# Fitting a nanobody to a helical surface of a DUF4242 protein

A surface that mixes oily and charged side chains makes two demands: a binder must cover the oily ones while leaving each charge with a partner or with water. The site on this DUF4242 domain-containing protein from Gulbenkiania posed that problem, with leucines and aromatic rings lying among acids and arginines, mostly on helices. The effects described here come from calculations on modelled structures, and neither structures nor outcomes were measured experimentally.

The target sequence, possibly one domain of the protein: MPLTLYVYFKLDETEPALIGSLADLTVAMQEDLAGSATCTRQALLRRRDDALTWMEIYEGIVDAEQFRSVLAEARSRYGLDRFGLIRHEEWFQPL

The starting nanobody: QVQLQESGGGLVQAGGSLRLSCAASGNIDSNDLMGWYRQAPGKEREFVAAITSNGKPVYADSVKGRFTISRDNAKNTVYLQMNSLKPEDTAVYYCASGPLRYWGQGTQVTVSS

A model of the two together, with the target as the first chain:
Amino acid sequence: MPLTLYVYFKLDETEPALIGSLADLTVAMQEDLAGSATCTRQALLRRRDDALTWMEIYEGIVDAEQFRSVLAEARSRYGLDRFGLIRHEEWFQPL
Amino acid sequence: QVQLQESGGGLVQAGGSLRLSCAASGNIDSNDLMGWYRQAPGKEREFVAAITSNGKPVYADSVKGRFTISRDNAKNTVYLQMNSLKPEDTAVYYCASGPLRYWGQGTQVTVSS
């Protein structure tokens, strides 16, 4: 039964150069995760009515604990754990 | 504490090349992201390129295919090879470390038409 992970957080509008770096680095990390086959789809979105609220989406996850470990390691490799973001995780399964 | 020293800037004709270097010293975390930002007169500072601790590069769209970032972990040095330079690349280029916690003093790149 595949799981879906939503990861959302809010950015500080006073750092435009940081925002650009985060988007590029997050997409690069997500491309690496696609190669690991631990999820079947990934995306980076922003809230339509609040451009400083972003969401990472990861679908087709079979093993939540394995994926959580893989994601944490990928974040470290891309320095994404160094930006002071407060990430909120929400796990979903099919009805 | 980390200190960053940029070098390699200068004046170059359009279509030319420059290579920037950023030497890092002090209490360096081997997992720290390193990168380059630039600021032209009257403009906001913008992202140029970054490289992860394991060597994965990331580029702004405006420089993809023309610039190459690399790092030498033994020397704690990051390089930015800038090819096919355009007048709009004219800016002060800053090296940054530890998601913008540490900045160099900047090096001027001027591209004449």

Numbering runs sequentially along each chain, not by an antibody scheme. Each candidate was made from, and compared with, the best design so far, called the template.

At the outset, the binder's CDR1 paired D29 and D32 with target R82 and laid L33 against target L25. CDR2 met target D24, L25, R77 and Y78, and its K56 formed a salt bridge with the target's own D32. CDR3 covered target L18, R82 and F83, while framework residues Y37 and F47 lay around target S21.

## The loops around target R82, L25 and L18

The first candidate combined D32R in CDR1 with V58S in CDR2, and it came out behind in the prediction. Binder D32 had paired with target R82, and V58 had rested against target D24 and L25. The candidate could not be placed reliably on the target, so its new contacts were unknown. An arginine facing another arginine could have been the trouble, as could the loss of valine's nonpolar surface.

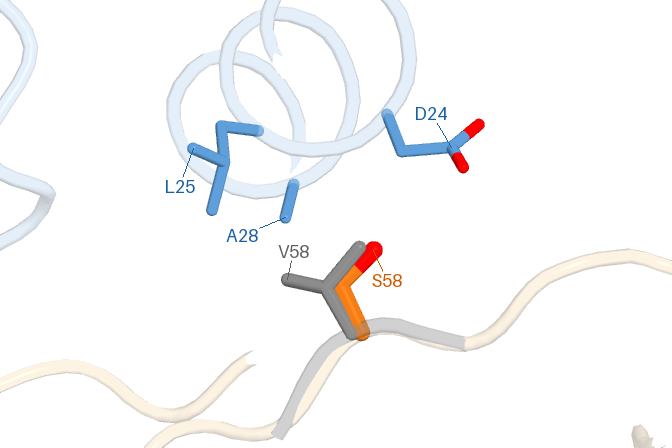
V58S, laid onto the earlier design's pose near target D24, L25 and A28, with the old side chain gray, the new one orange and target residues blue. Dashes in these pictures mark polar contacts in a single prediction; the text follows the consensus of the predictions, so the two can differ.

For N54Y in CDR2 with R101Y in CDR3, the predicted effect was negative. Binder N54 had only grazed target R77, and R101 had sat near the like charge of target R82. Removing that repulsion might seem useful, but the model found no convincing arrangement with the two tyrosines, leaving the cause unclear. The starting design remained the template.

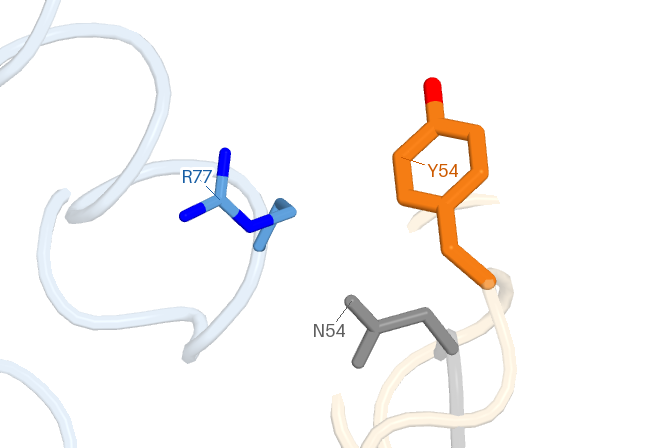
N54Y beside target R77.

L33V in CDR1 with L100G in CDR3 came out far ahead in the prediction. Where leucine 33 had leaned on target L25, the shorter valine lay against target Y78 and G79. Glycine 100 gave up most of the leucine's contact with target L18, but framework Y37 now reached that residue. Trimming the two loops may have let the nanobody settle more closely, although the mutations' shares could not be separated. Both entered the template.

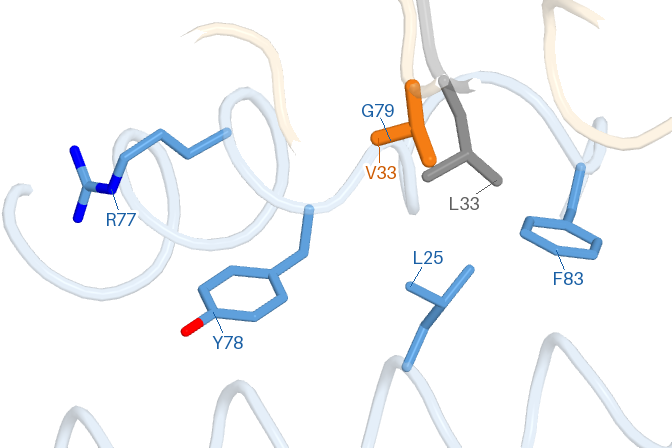
L33V among target L25, R77, Y78, G79 and F83.

The next candidate, D32N with P99A, was expected to hurt considerably. In CDR3, alanine kept the proline's contacts with target R82 and F83. In CDR1, the neutral asparagine hardly reached R82, where aspartate had made a salt bridge. The lost charge pair was the more evident suspect, though it was not tested separately.

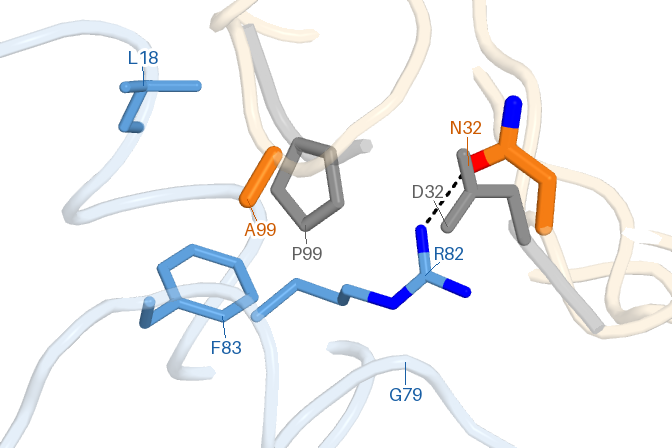
P99A and D32N near target L18, G79, R82 and F83.

A50D, alone in CDR2, had a strongly negative predicted effect. The alanine had been in faint contact with target L25, and with aspartate no dependable model of the complex emerged. A carboxylate beside a leucine would probably shed water without gaining a partner, a costly exchange.

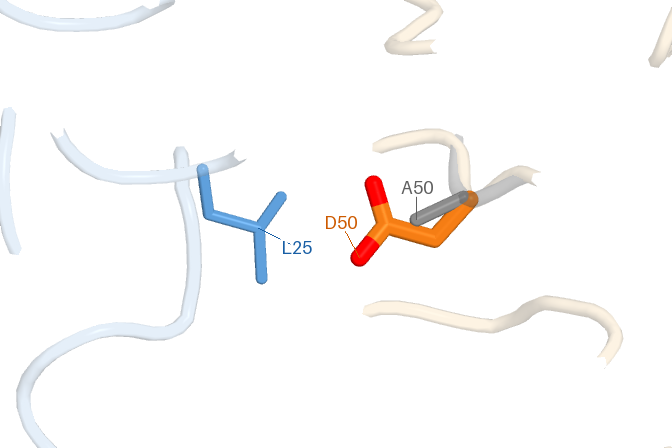
A50D, laid onto the earlier design's pose, beside target L25.

## The CDR2 rim and the CDR3 loop

Pairing N54D with P99G was expected to help. Aspartate 54, like the asparagine, only brushed target R77, though the opposite charges might have attracted at a distance. Glycine 99 replaced the proline's firm contact with target R82 and F83 by light touches on those residues and L18, and framework E44 left target P16. Fewer close contacts did not explain a gain, but a more pliable CDR3 might have fitted with less strain. Both mutations were carried forward.

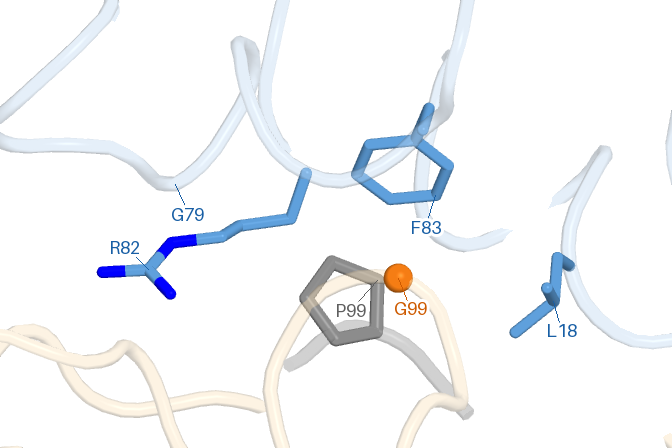
P99G near target L18, G79, R82 and F83.

The conservative mutation R101K also came out ahead in the prediction and joined the template. In these models neither the arginine nor the lysine held a lasting contact with the target, and the positive charge was unchanged. Binder E44 regained its contact with target P16, hinting at a small shift in seating, but nothing at position 101 itself accounted for the result.

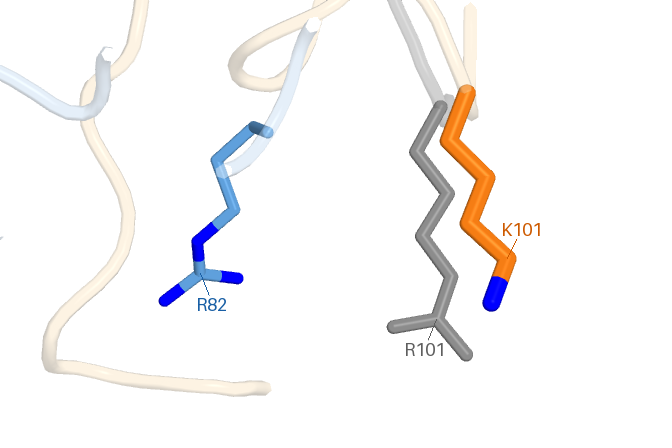
R101K with target R82.

With S30T in CDR1 and S53G in CDR2, the predicted effect was neutral, and the template stayed as it was. Position 30 lay clear of the target before and after, and position 53 merely skimmed target R77 in both forms. Small changes at such peripheral positions presumably had little to disturb.

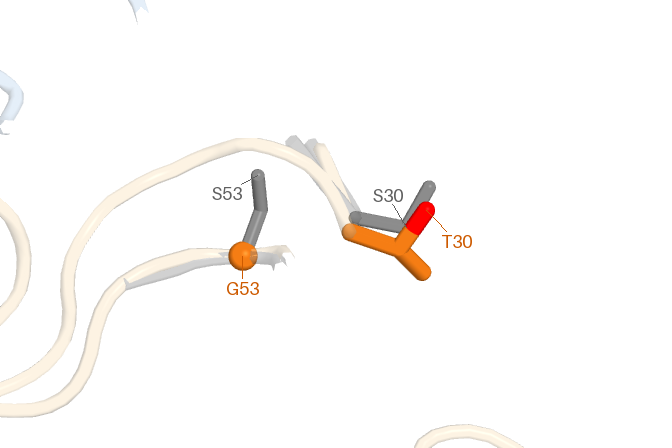
S53G and S30T, with no target residue close enough to be drawn.

T52S with G99F fell far behind in the prediction. Binder T52 had nestled against target R77 and Y78, and G99 had lain lightly over target L18, R82 and F83. The candidate's position on the target was uncertain. Losing threonine's methyl group could have loosened CDR2, or the new ring could have displaced CDR3.

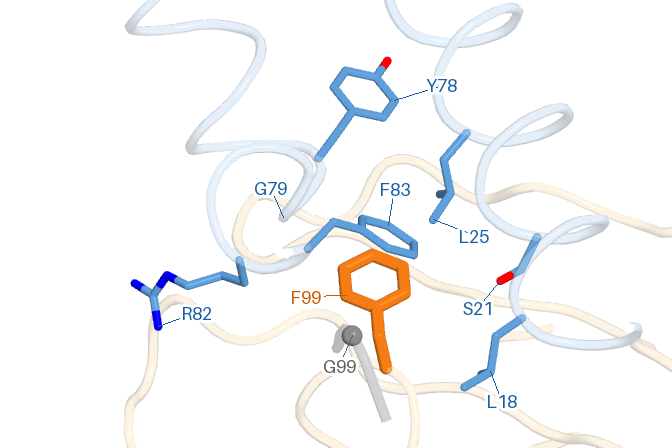
G99F among target L18, S21, L25, Y78, G79, R82 and F83.

Two charges introduced into CDR3, G98D and G100R, were expected to hurt. Both glycines had been at the edge of contact, and both replacements found partners: D98 formed a salt bridge with target R82, while R100 formed one with target E15 and lay against L18. However, binder D32 lost its close packing against R82, Y37 left L18, and K56 no longer rested on target Y78. The new pairs apparently did not repay the disturbance, and neither mutation was kept.

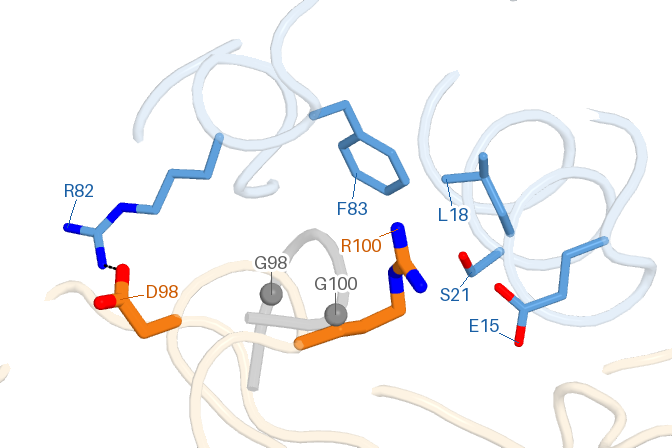
G100R and G98D near target E15, L18, S21, R82 and F83.

When G98D was instead combined with Y59D in CDR2, the candidate came out level in the prediction and was not adopted. D98 again bridged to target R82, position 59 remained marginal to target D24, and binder E44 slipped off target P16. This cast suspicion on G100R in the previous candidate. It also suggested that another acid at R82 added little, unless Y59D had masked a benefit.

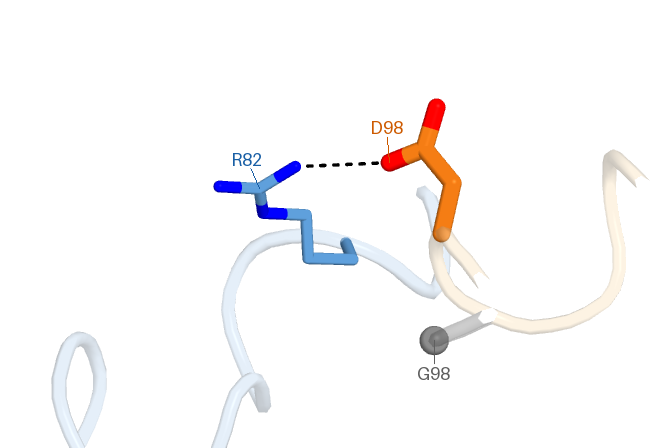
G98D beside target R82.

Restoring the original proline with G99P had a negative predicted effect. The ring once more pressed on target R82 and F83, but binder D32 lost its packing against R82. Because this mutation stood alone, it showed that the prediction preferred glycine to proline here, perhaps because glycine left CDR1 room to close on the arginine.

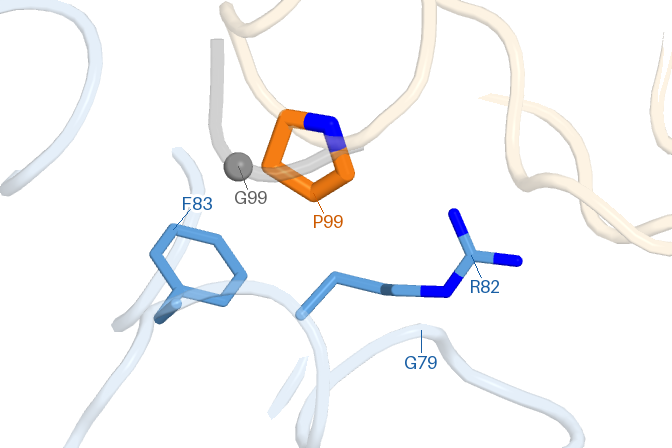
G99P near target G79, R82 and F83.

## Between target L25, Y78 and F83

The single mutation V33Y came out far behind in the prediction. In the current template, the valine touched target L25, Y78 and G79. Tyrosine kept L25 and G79 but exchanged Y78 for F83. Elsewhere, binder S53 gained a backbone hydrogen bond to target R77 and D54 gained packing and a salt bridge with it, while F47 lost target G20. Changes so widespread suggested that the ring was too large and had tilted the nanobody.

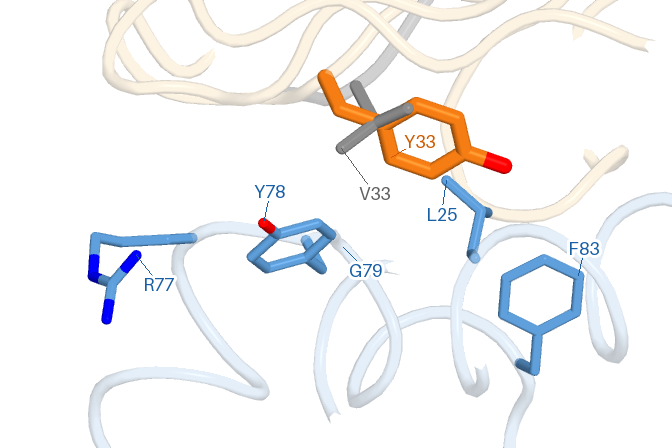
V33Y among target L25, R77, Y78, G79 and F83.

For K56G with G100L, the predicted effect was strongly negative. The CDR2 lysine had formed a salt bridge with target D32 and had both hydrogen-bonded to and lain along target Y78; glycine did none of this. Leucine 100 returned to target L18, while binder Y37 lost that contact and binder D32 lost its packing on target R82. Either mutation could have done the damage. Still, both leucine and arginine at position 100 had now coincided with Y37 leaving L18, suggesting competition for the same space.

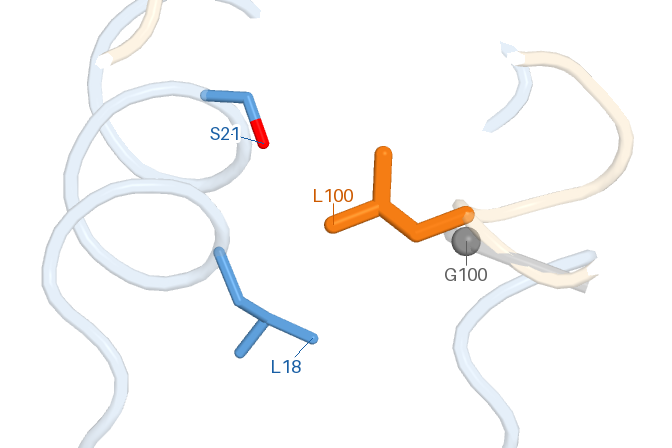
G100L near target L18 and S21.

## Where CDR1 and CDR3 meet target R82

G98E with G99F was expected to hurt. In place of the glycines' light contacts, glutamate bridged to target R82 and phenylalanine reached target S21, L22, L25 and F83. Binder D29 moved against R82 and A50 against L25. Yet binder D32 lost both its salt bridge and its packing with R82, and E44 left target P16. The added hydrophobic contact seemed not to offset this rearrangement.

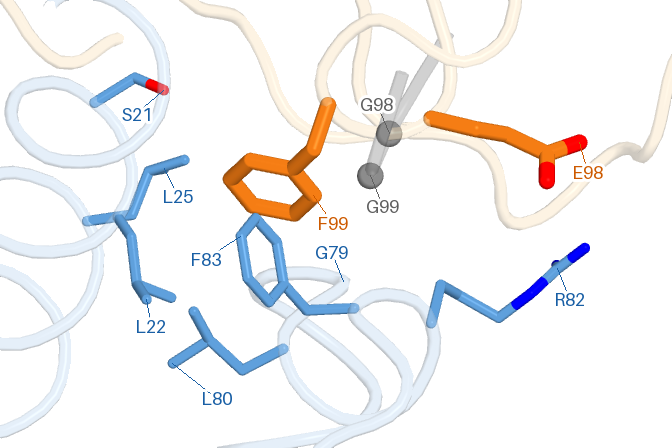
G99F and G98E among target S21, L22, L25, G79, L80, R82 and F83.

The candidate carrying D29E and G99Q landed behind the template in the prediction. The longer acid in CDR1 preserved the salt bridge with target R82. Glutamine 99 went well beyond glycine's reach, hydrogen-bonding to the backbone of target G79 and lying against R82 and F83. Meanwhile binder V33 lost G79 and binder D32 lost its packing on R82, so the glutamine may have taken space that CDR1 had used better.

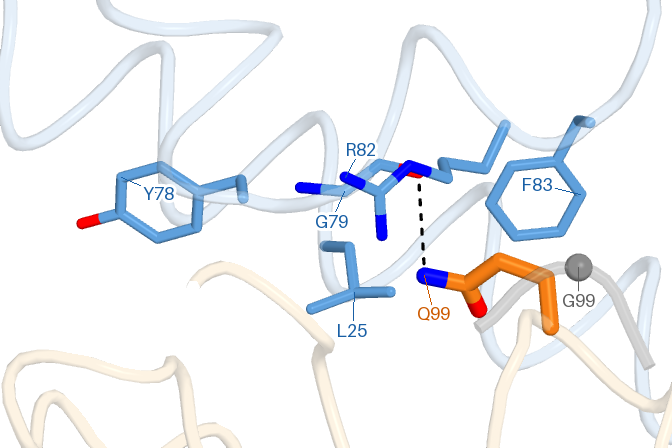
G99Q near target L25, Y78, G79, R82 and F83.

On its own, G98W had a large negative predicted effect. The indole lay against target R82, which glycine had scarcely reached, and binder D32 again lost its packing there. Tryptophan often pairs well with arginine, but here its bulk probably intruded on CDR1, or the loop needed a backbone shape that glycine adopted more easily.

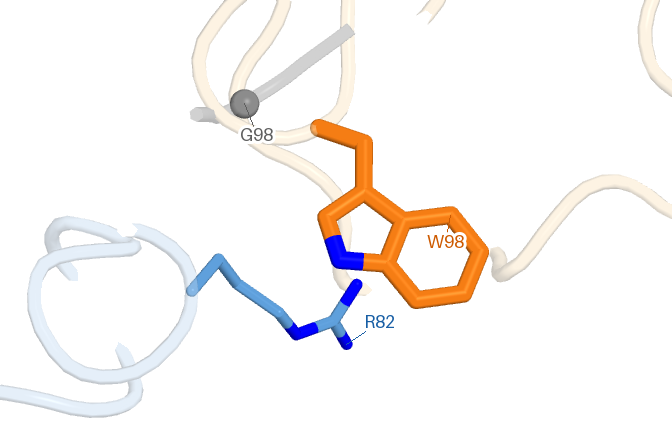
G98W beside target R82.

## What this surface asks of a binder

The best design carried L33V, N54D, P99G, L100G and R101K. It came out far ahead of the starting nanobody in the prediction, with a confidently modelled interface.

Its sequence: QVQLQESGGGLVQAGGSLRLSCAASGNIDSNDVMGWYRQAPGKEREFVAAITSDGKPVYADSVKGRFTISRDNAKNTVYLQMNSLKPEDTAVYYCASGGGKYWGQGTQVTVSS

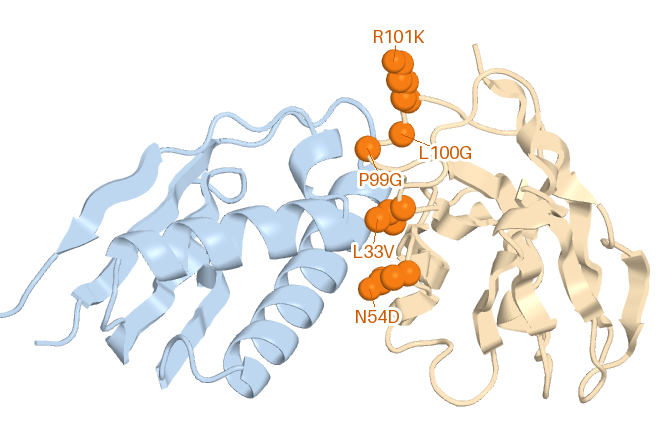
The whole final complex, with the target pale blue, the binder pale orange and side chains that differ from the start shown as orange spheres.

The predictions favored acids at binder positions 29 and 32 to hold target R82, and a compact hydrophobic residue at 33 against target L25, Y78 and G79. In CDR2, the favored design kept T52 against target R77 and Y78, a small nonpolar A50 and a hydrophobic V58 near target L25, and the long, positive K56 reaching target D32 and Y78. Of these CDR2 positions, only 50 was tested alone. Lysine was preferred to arginine at 101, for no evident reason.

The framework supplied much of the remaining modelled interface. Binder Y37, F47 and W103 laid aromatic rings along the target helix from A17 to D24, with Y37 hydrogen-bonding to target S21. Binder E44 touched target P16, and R45 paired with target E15.

In CDR3, the predictions favored glycines at 98 to 100, apparently leaving room for CDR1 and the framework, although aspartate at 98 seemed tolerable. They argued against an acid at 50, large rings at 33 or 98, and new contacts gained at the expense of binder D32's close fit against target R82.